The target is the cytochrome c domain of the thiosulfate dehydrogenase electron acceptor from Thiomonas intermedia. The site is a helical face and its neighbouring loops, and the binder is a nanobody of 116 residues.

Target sequence: AAPPEAASCIACHGAGGMGNPAAGYPRLAGLPEQYLADQLRYFADGARNNAVMSGMAKPLSAAQVTALATYYSKLK

Starting nanobody: QLQLVESGGGLVQAGGSLRLSCTASGSVDNMGWFRQGPGKEREFVAYIDWPRGKTYYADSVKGRFTISRDNAKNTLYLQMNSLKSEDTAVYYCAAEASSPRNYEVWGKGTRVTVSS

The two are predicted to dock like this:
Amino acid sequence: AAPPEAASCIACHGAGGMGNPAAGYPRLAGLPEQYLADQLRYFADGARNNAVMSGMAKPLSAAQVTALATYYSKLK
Amino acid sequence: QLQLVESGGGLVQAGGSLRLSCTASGSVDNMGWFRQGPGKEREFVAYIDWPRGKTYYADSVKGRFTISRDNAKNTLYLQMNSLKSEDTAVYYCAAEASSPRNYEVWGKGTRVTVSS
């Protein structure tokens, strides 16, 4: 089941995590769990920058990052 | 227009090696390889977060495939060793452009056939 935090991801990345590359929202589905977790951490700490994603990532706890990364990594 | 051009595919015997190349025509950030085998869904193979210097691999290829990038040539490589028939697929290069309008680009693919 999708973690509660995924609800705020859907508007941009879609319910299935397929993204919208033309609008600049990358695919999340099927990318490796550790890569997804790392990108969220990078957005939160400034190693990777995007005004929207940095704002979305900063309030996430470590547990929430893991839950999101695990969930999207298993989607097709 | 940003383009990715793959090369290096071909026919190889099981146990053999191939190196795939993907040259980008413009500035790209994160890059990687995906593949689609006969009758299968496209699957992740390897990815590189080169601004931060980290690589990622699918479990099925760990220890056999190595992803790398030559910054001077703007070229992504996939070194494939110990190839198995299960590695037969069209291999696609994918990248996220560095431009202000971040967008995803895919190459046309290069075919790898591993014979027994």

All structures and outcomes here are computed, with mutations judged by interface scores rather than by experiment. Numbering runs sequentially along each chain and follows no antibody scheme. Each candidate mutates the baseline, the best nanobody so far, and is compared with it.

At the start, the binder's Asn30, Tyr47 and Tyr56 gather around target Tyr35, its Lys54 and Tyr56 engage target Asp38, and its Asp49 hydrogen-bonds to target Gln39. Binder Phe34 and Phe44 cover target Leu31 and Pro32, while binder Arg52 lies against target Tyr42, Ala47 and Arg48. Salt bridges join binder Glu96 and Glu41 to target Arg48 and Lys76, respectively.

What does E104Y do, given that Glu104 has no lasting contact with the target? The candidate ranks better and becomes the baseline. Tyr104 lies across target Pro21, Gly24, Tyr25, Pro26 and Arg27, a stretch whose rings and backbone probably suit a flat aromatic side chain. Elsewhere, binder Asn30, Phe34 and Phe44 gain contacts, while Arg52 loses its hydrogen bond to the target's Ala47 backbone and its closeness to the like-charged Arg48.

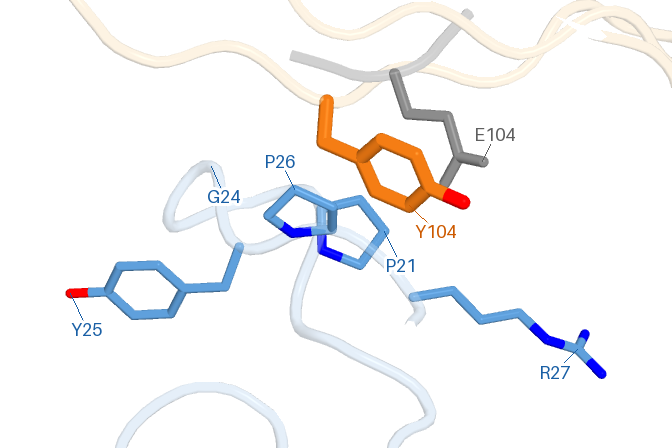
E104Y, with the old side chain in gray, the new one in orange, and target Pro21 and Gly24 to Arg27 in blue. Dashes in these pictures mark polar contacts in a single prediction; the text goes by what most predictions agree on, which may be fewer bonds.

How does Y56R fare, when Tyr56 rests on target Gln34, Tyr35 and Asp38 and hydrogen-bonds to that aspartate? It is far inferior by the score and is dropped. The binder cannot be placed reliably, so its contacts are unknown. Arginine could in principle pair with target Asp38, but charge apparently cannot replace the ring and its hydroxyl.

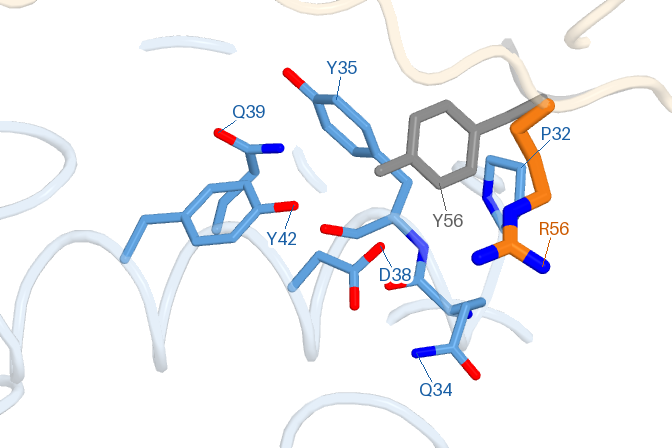
Y56R laid onto the baseline pose, near target Gln34, Tyr35 and Asp38.

What follows from R52G, which removes a side chain that leans on target Tyr42? This candidate ranks worse, and Arg52 stays. No dependable pose emerges; lost packing and a looser binder loop are both plausible causes.

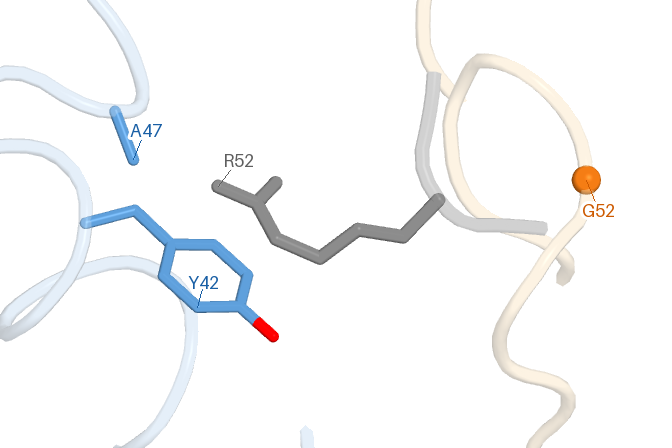
R52G laid onto the baseline pose, beside target Tyr42 and Ala47.

What about A97G/Y103A, where Ala97 has no persistent target contact and Tyr103 only grazes target Gly24? The pair is far superior by the score, and both mutations are kept. Gly97 still has no stable partner and Ala103 still brushes Gly24, so the contacts do not explain the gain. Smaller side chains may let the binder loop settle more comfortably, but neither mutation can be credited alone.

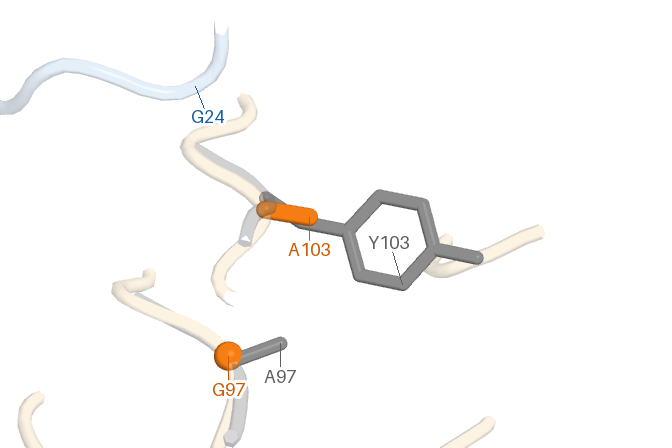
A97G/Y103A, shown with target Gly24.

How does Y56H compare, putting another ring where Tyr56 meets target Gln34 and Tyr35 and hydrogen-bonds to Asp38? It ranks far worse and is set aside. His56 touches target Pro32 and Tyr35 but makes no bond to Asp38, probably because it lacks tyrosine's reach. Binder Asp49 gains contacts with target Tyr35 and Tyr42 but nears the like-charged Asp38, and binder Asn102 and Tyr104 lose contacts.

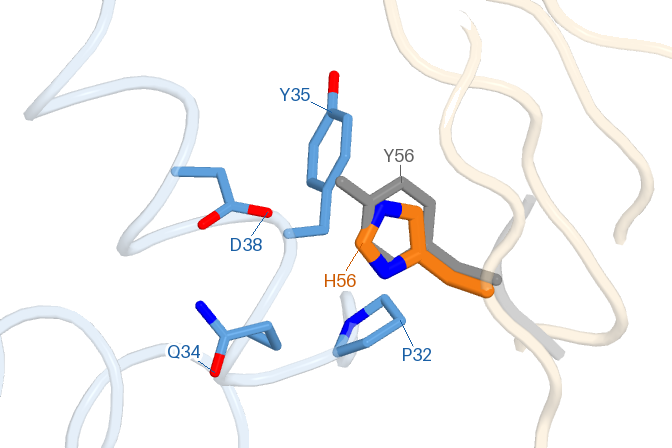
Y56H among target Pro32, Gln34, Tyr35 and Asp38.

What comes of S99G/N102L, when Ser99 skims target Asn49 and Asn102 hydrogen-bonds to target Asn50? The ranking is about the same, so the baseline stands. Gly99 has no regular contact, and Leu102 settles against target Gly24 and Tyr25. The new packing may offset the lost hydrogen bond.

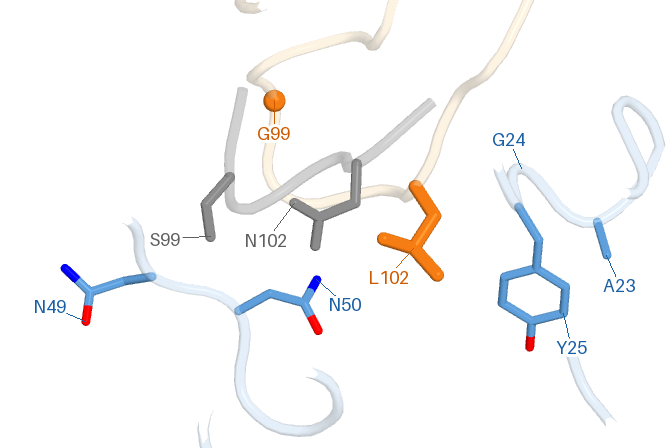
S99G/N102L with target Gly24, Tyr25, Asn49 and Asn50.

Where does N102G/Y104E rank, given that Asn102 bonds to target Asn50, and Tyr104 covers the target's Pro21 to Arg27 stretch while hydrogen-bonding to the Arg27 backbone? It ranks far worse and is discarded. Gly102 has no lasting contact, and Glu104 only grazes target Pro21 and Arg27. The contacts that binder Asn30, Phe34 and Phe44 gained with E104Y also vanish. Undoing that mutation probably contributes, though Gly102 may share the blame.

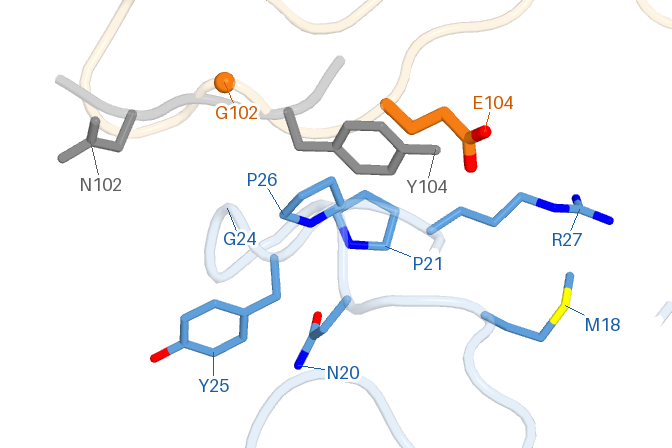
N102G/Y104E, shown with target Pro21 and Gly24 to Arg27.

What happens with Y104I alone, replacing the tyrosine that covers this stretch and bonds to the target's Arg27 backbone? By the score it is far inferior, and Tyr104 stays. The model gives no trustworthy placement. Hydrophobicity alone seems insufficient, perhaps because a short, branched side chain cannot span the same surface.

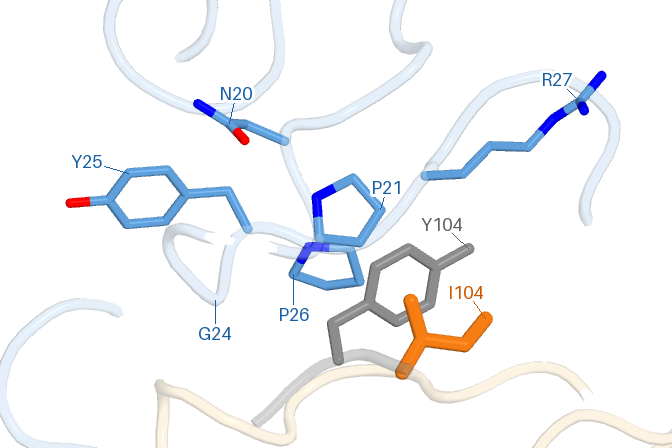
Y104I beside target Pro21, Tyr25, Pro26 and Arg27.

How does R52N do, where Arg52 lies against target Tyr42? The candidate ranks far worse and is not kept. Asn52 hydrogen-bonds to Tyr42, while binder Asn102 loses its bond to target Asn50. A short polar contact seems a poor exchange for a long side chain along the ring, although the loss elsewhere may also count.

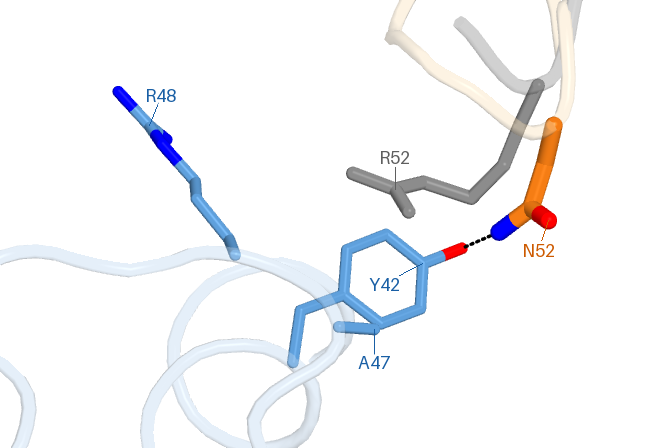
R52N with target Tyr42, Ala47 and Arg48.

What is the effect of R52M/E96Y, when Arg52 contacts target Tyr42, and Glu96 touches target Pro26, hydrogen-bonds to Tyr35 and forms a salt bridge with Arg48? The result is far inferior by the score, leaving the baseline in place. Met52 keeps the Tyr42 contact. Tyr96 meets target Pro26 and Arg48 and bonds to Asn50, but the salt bridge and the Tyr35 bond are gone. That loss is a likely cause, though Met52 cannot be cleared, and binder Asp49 again approaches target Asp38.

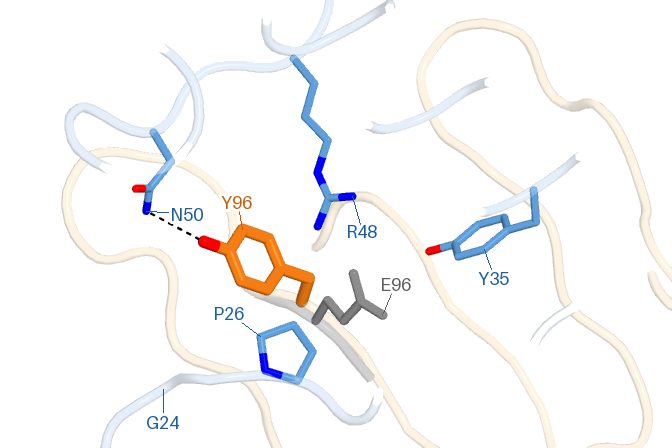
E96Y among target Pro26, Tyr35, Arg48 and Asn50.

What does W50I/S99G bring, given that Trp50 has no stable target contact and Ser99 just brushes target Asn49? It ranks better, and both mutations join the baseline. Neither Ile50 nor Gly99 holds a contact with the target, so the interface offers no explanation. An effect on loop shape is possible, but the share of each mutation is unknown.

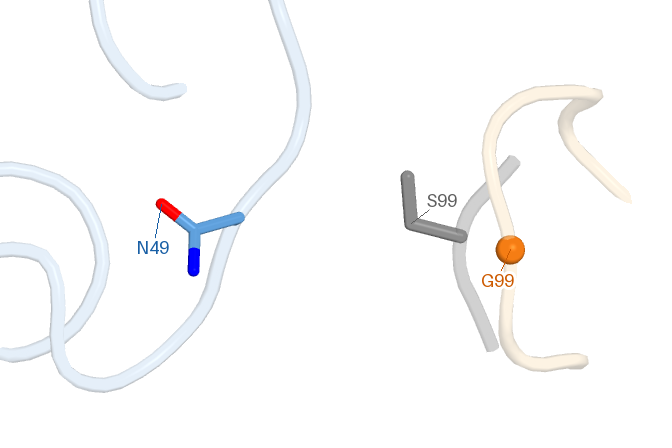
S99G, shown with target Asn49.

How does E96L fare by itself, replacing the glutamate that engages target Pro26, Tyr35 and Arg48? It ranks far worse, so Glu96 remains. The complex has no reliable pose. Leucine is similar in size but can form neither a salt bridge nor a side-chain hydrogen bond, which suggests that the carboxylate is what matters here.

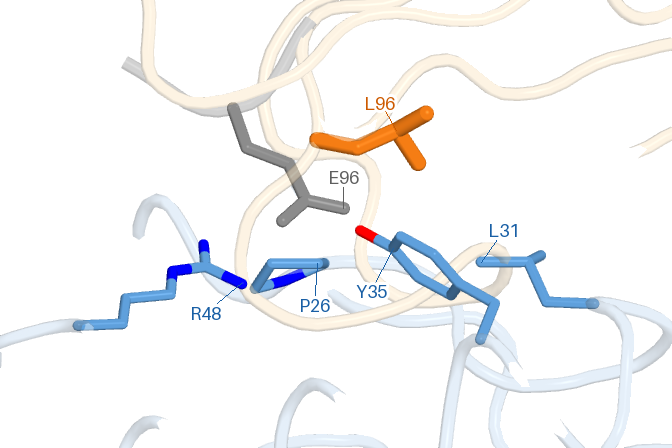
E96L laid onto the baseline pose, near target Pro26, Leu31, Tyr35 and Arg48.

What about K54F/Y104L, where Lys54 forms a salt bridge with target Asp38 and Tyr104 covers the target's Pro21 to Arg27 stretch? This pair is far inferior by the score and is dropped. Its placement is uncertain. Phenylalanine cannot pair with an acid and leucine lacks a broad, flat face, so either mutation, or both, could be responsible.

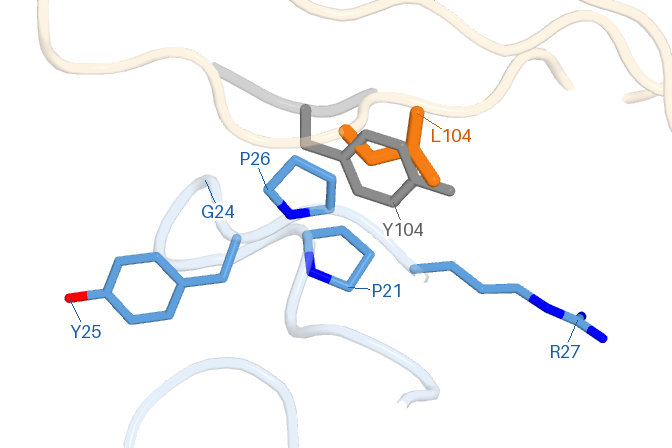
Y104L laid onto the baseline pose, with target Pro21 and Gly24 to Arg27.

Where does Y56K/Y104I land, changing both the tyrosine at target Gln34, Tyr35 and Asp38 and the one over target Pro26 and its neighbours? It ranks far worse, and the baseline holds. No convincing pose is found. Y104I has already done badly alone, so this candidate says little about Lys56 itself.

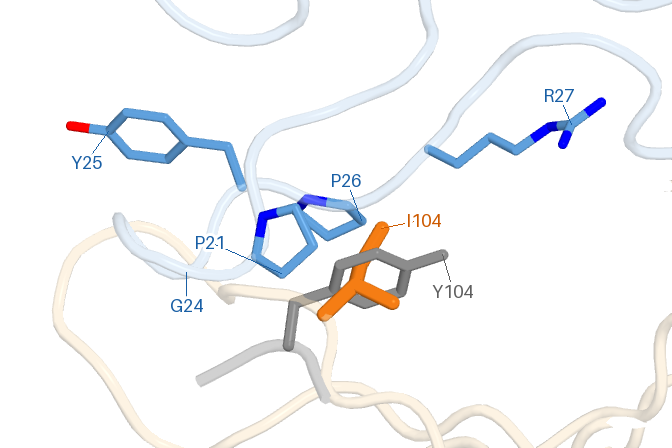
Y104I laid onto the baseline pose, beside target Pro21 and Gly24 to Arg27.

What results from N30D/Y104E, when Asn30 touches and hydrogen-bonds to target Tyr35, and Tyr104 spans the target's Pro21 to Arg27 stretch? The candidate is far inferior by the score and is set aside. In a shifted pose, Asp30 keeps the hydrogen bond and Glu104 forms a salt bridge with target Arg27, but binder Phe34 and Arg42 lose their hold on that arginine. The new charge pair apparently does not repay the lost packing, though Asp30 may carry its own cost.

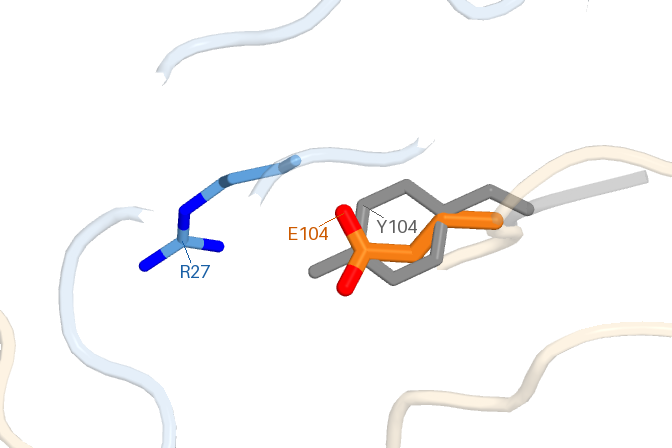
Y104E and target Arg27, with the baseline binder laid onto the new pose.

How does N30W/Y104H compare, again replacing the asparagine at target Tyr35 and the tyrosine on the same stretch? It ranks far worse and is not kept. The binder cannot be positioned with confidence. Tryptophan may crowd target Tyr35, and histidine may cover too little surface, but the effects cannot be separated.

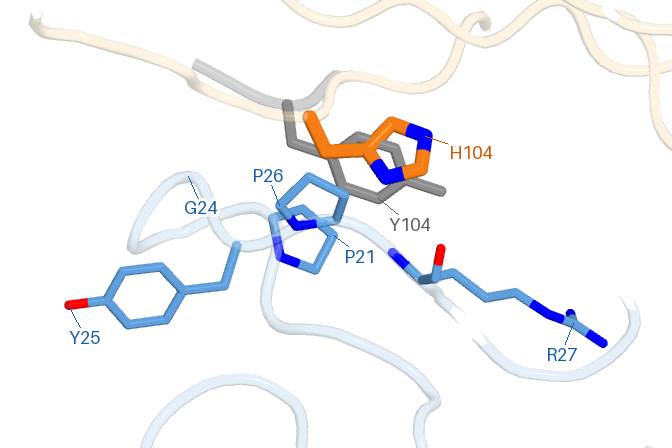
Y104H laid onto the baseline pose, near target Pro21 and Gly24 to Arg27.

What does A103V change, given that Ala103 only skims target Gly24? The score is essentially level, and Ala103 stays. Val103 touches Gly24 just as lightly, while binder Asn102 gains a contact with target Tyr25. This position seems peripheral enough to accept either small side chain.

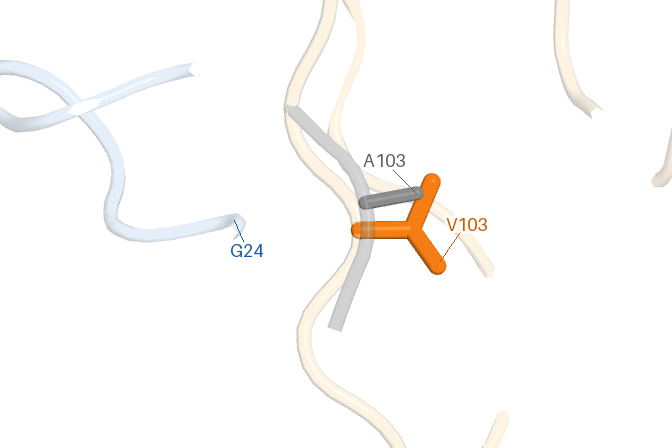
A103V beside target Gly24.

What follows from A103E/Y104E, where Ala103 brushes target Gly24 and Tyr104 covers the stretch around it? The pair ranks far worse and is discarded. Glu103 stays marginal. Glu104 touches target Pro26 and hydrogen-bonds to the backbone at Gly24 and Arg27, but gives up Pro21 and Tyr25, and binder Glu96 loses its bond to target Tyr35. Reduced coverage probably matters, and the adjacent negative charges may add to the cost.

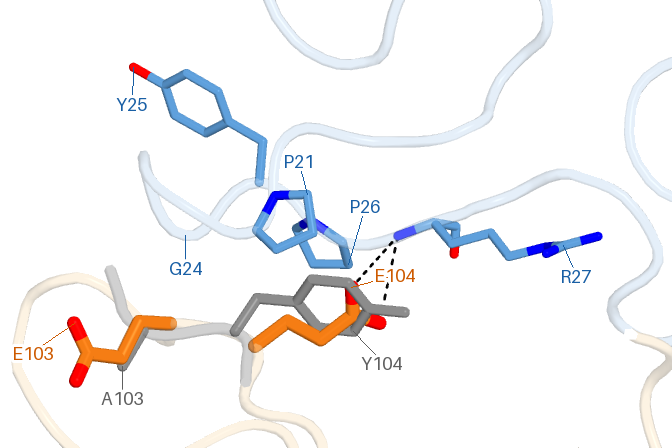
A103E/Y104E with target Pro21 and Gly24 to Arg27.

How does N102R/Y104W do, when Asn102 touches target Gly24 and bonds to Asn50, and Tyr104 lies along the target's Pro21 to Arg27 stretch? It is inferior by the score, so the baseline stands. The pose shifts, with Trp104 now on target Arg27 and Leu31, both of which binder Phe34 loses. Arg102 meets target Gly24 and Pro26 but sits near the positive Arg48. Displacement by the larger ring and charge repulsion are both plausible causes.

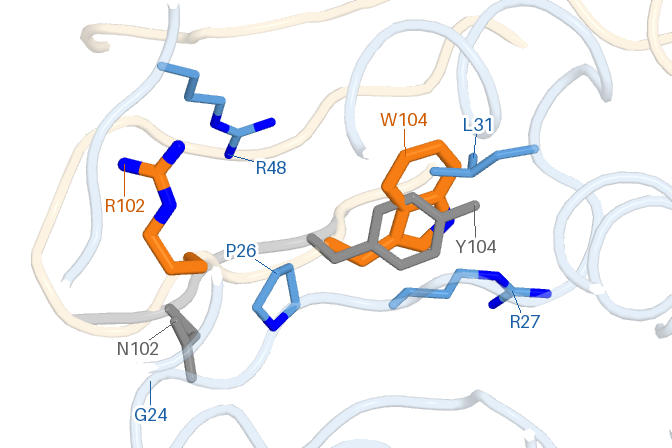
N102R/Y104W near target Gly24, Pro26, Arg27, Leu31 and Arg48, with the baseline binder laid onto the new pose.

The best design overall carries W50I/A97G/S99G/Y103A/E104Y. It ranks far better than the starting nanobody, and its interface is predicted with confidence.

Final sequence: QLQLVESGGGLVQAGGSLRLSCTASGSVDNMGWFRQGPGKEREFVAYIDIPRGKTYYADSVKGRFTISRDNAKNTLYLQMNSLKSEDTAVYYCAAEGSGPRNAYVWGKGTRVTVSS

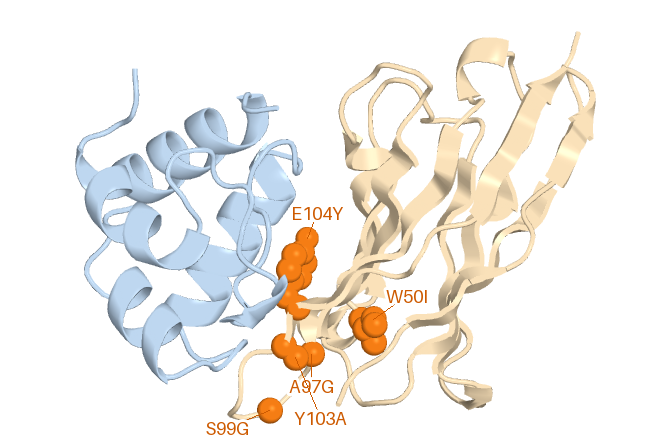
The whole final complex, with the target in pale blue, the binder in pale orange and the side chains that differ from the start as orange spheres.

Against this target, the predictions favor tyrosine at binder positions 104 and 56. The first covers target Pro21 and Gly24 to Arg27, and the second rests on target Gln34 and Tyr35 while bonding to Asp38. They also favor glutamate at binder position 96, linking target Tyr35 and Arg48, and a long arginine at position 52 against target Tyr42. Binder Asn30, Lys54 and Asn102 add polar contacts with target Tyr35, Asp38 and Asn50, although none is tested alone. The binder's unmutated Phe34, Phe44, Tyr47 and Trp106 supply further aromatic packing.

Away from the main contacts, the predictions favor smaller side chains at binder positions 50, 97, 99 and 103, with the caution that these gains come in pairs and lack a clear structural cause. They disfavor aliphatic or acidic replacements for Tyr104, arginine or histidine in place of Tyr56, a short residue in place of Arg52, and loss of the Glu96 carboxylate. In these models, a new hydrogen bond or salt bridge is no reason to give up broad packing that is already there.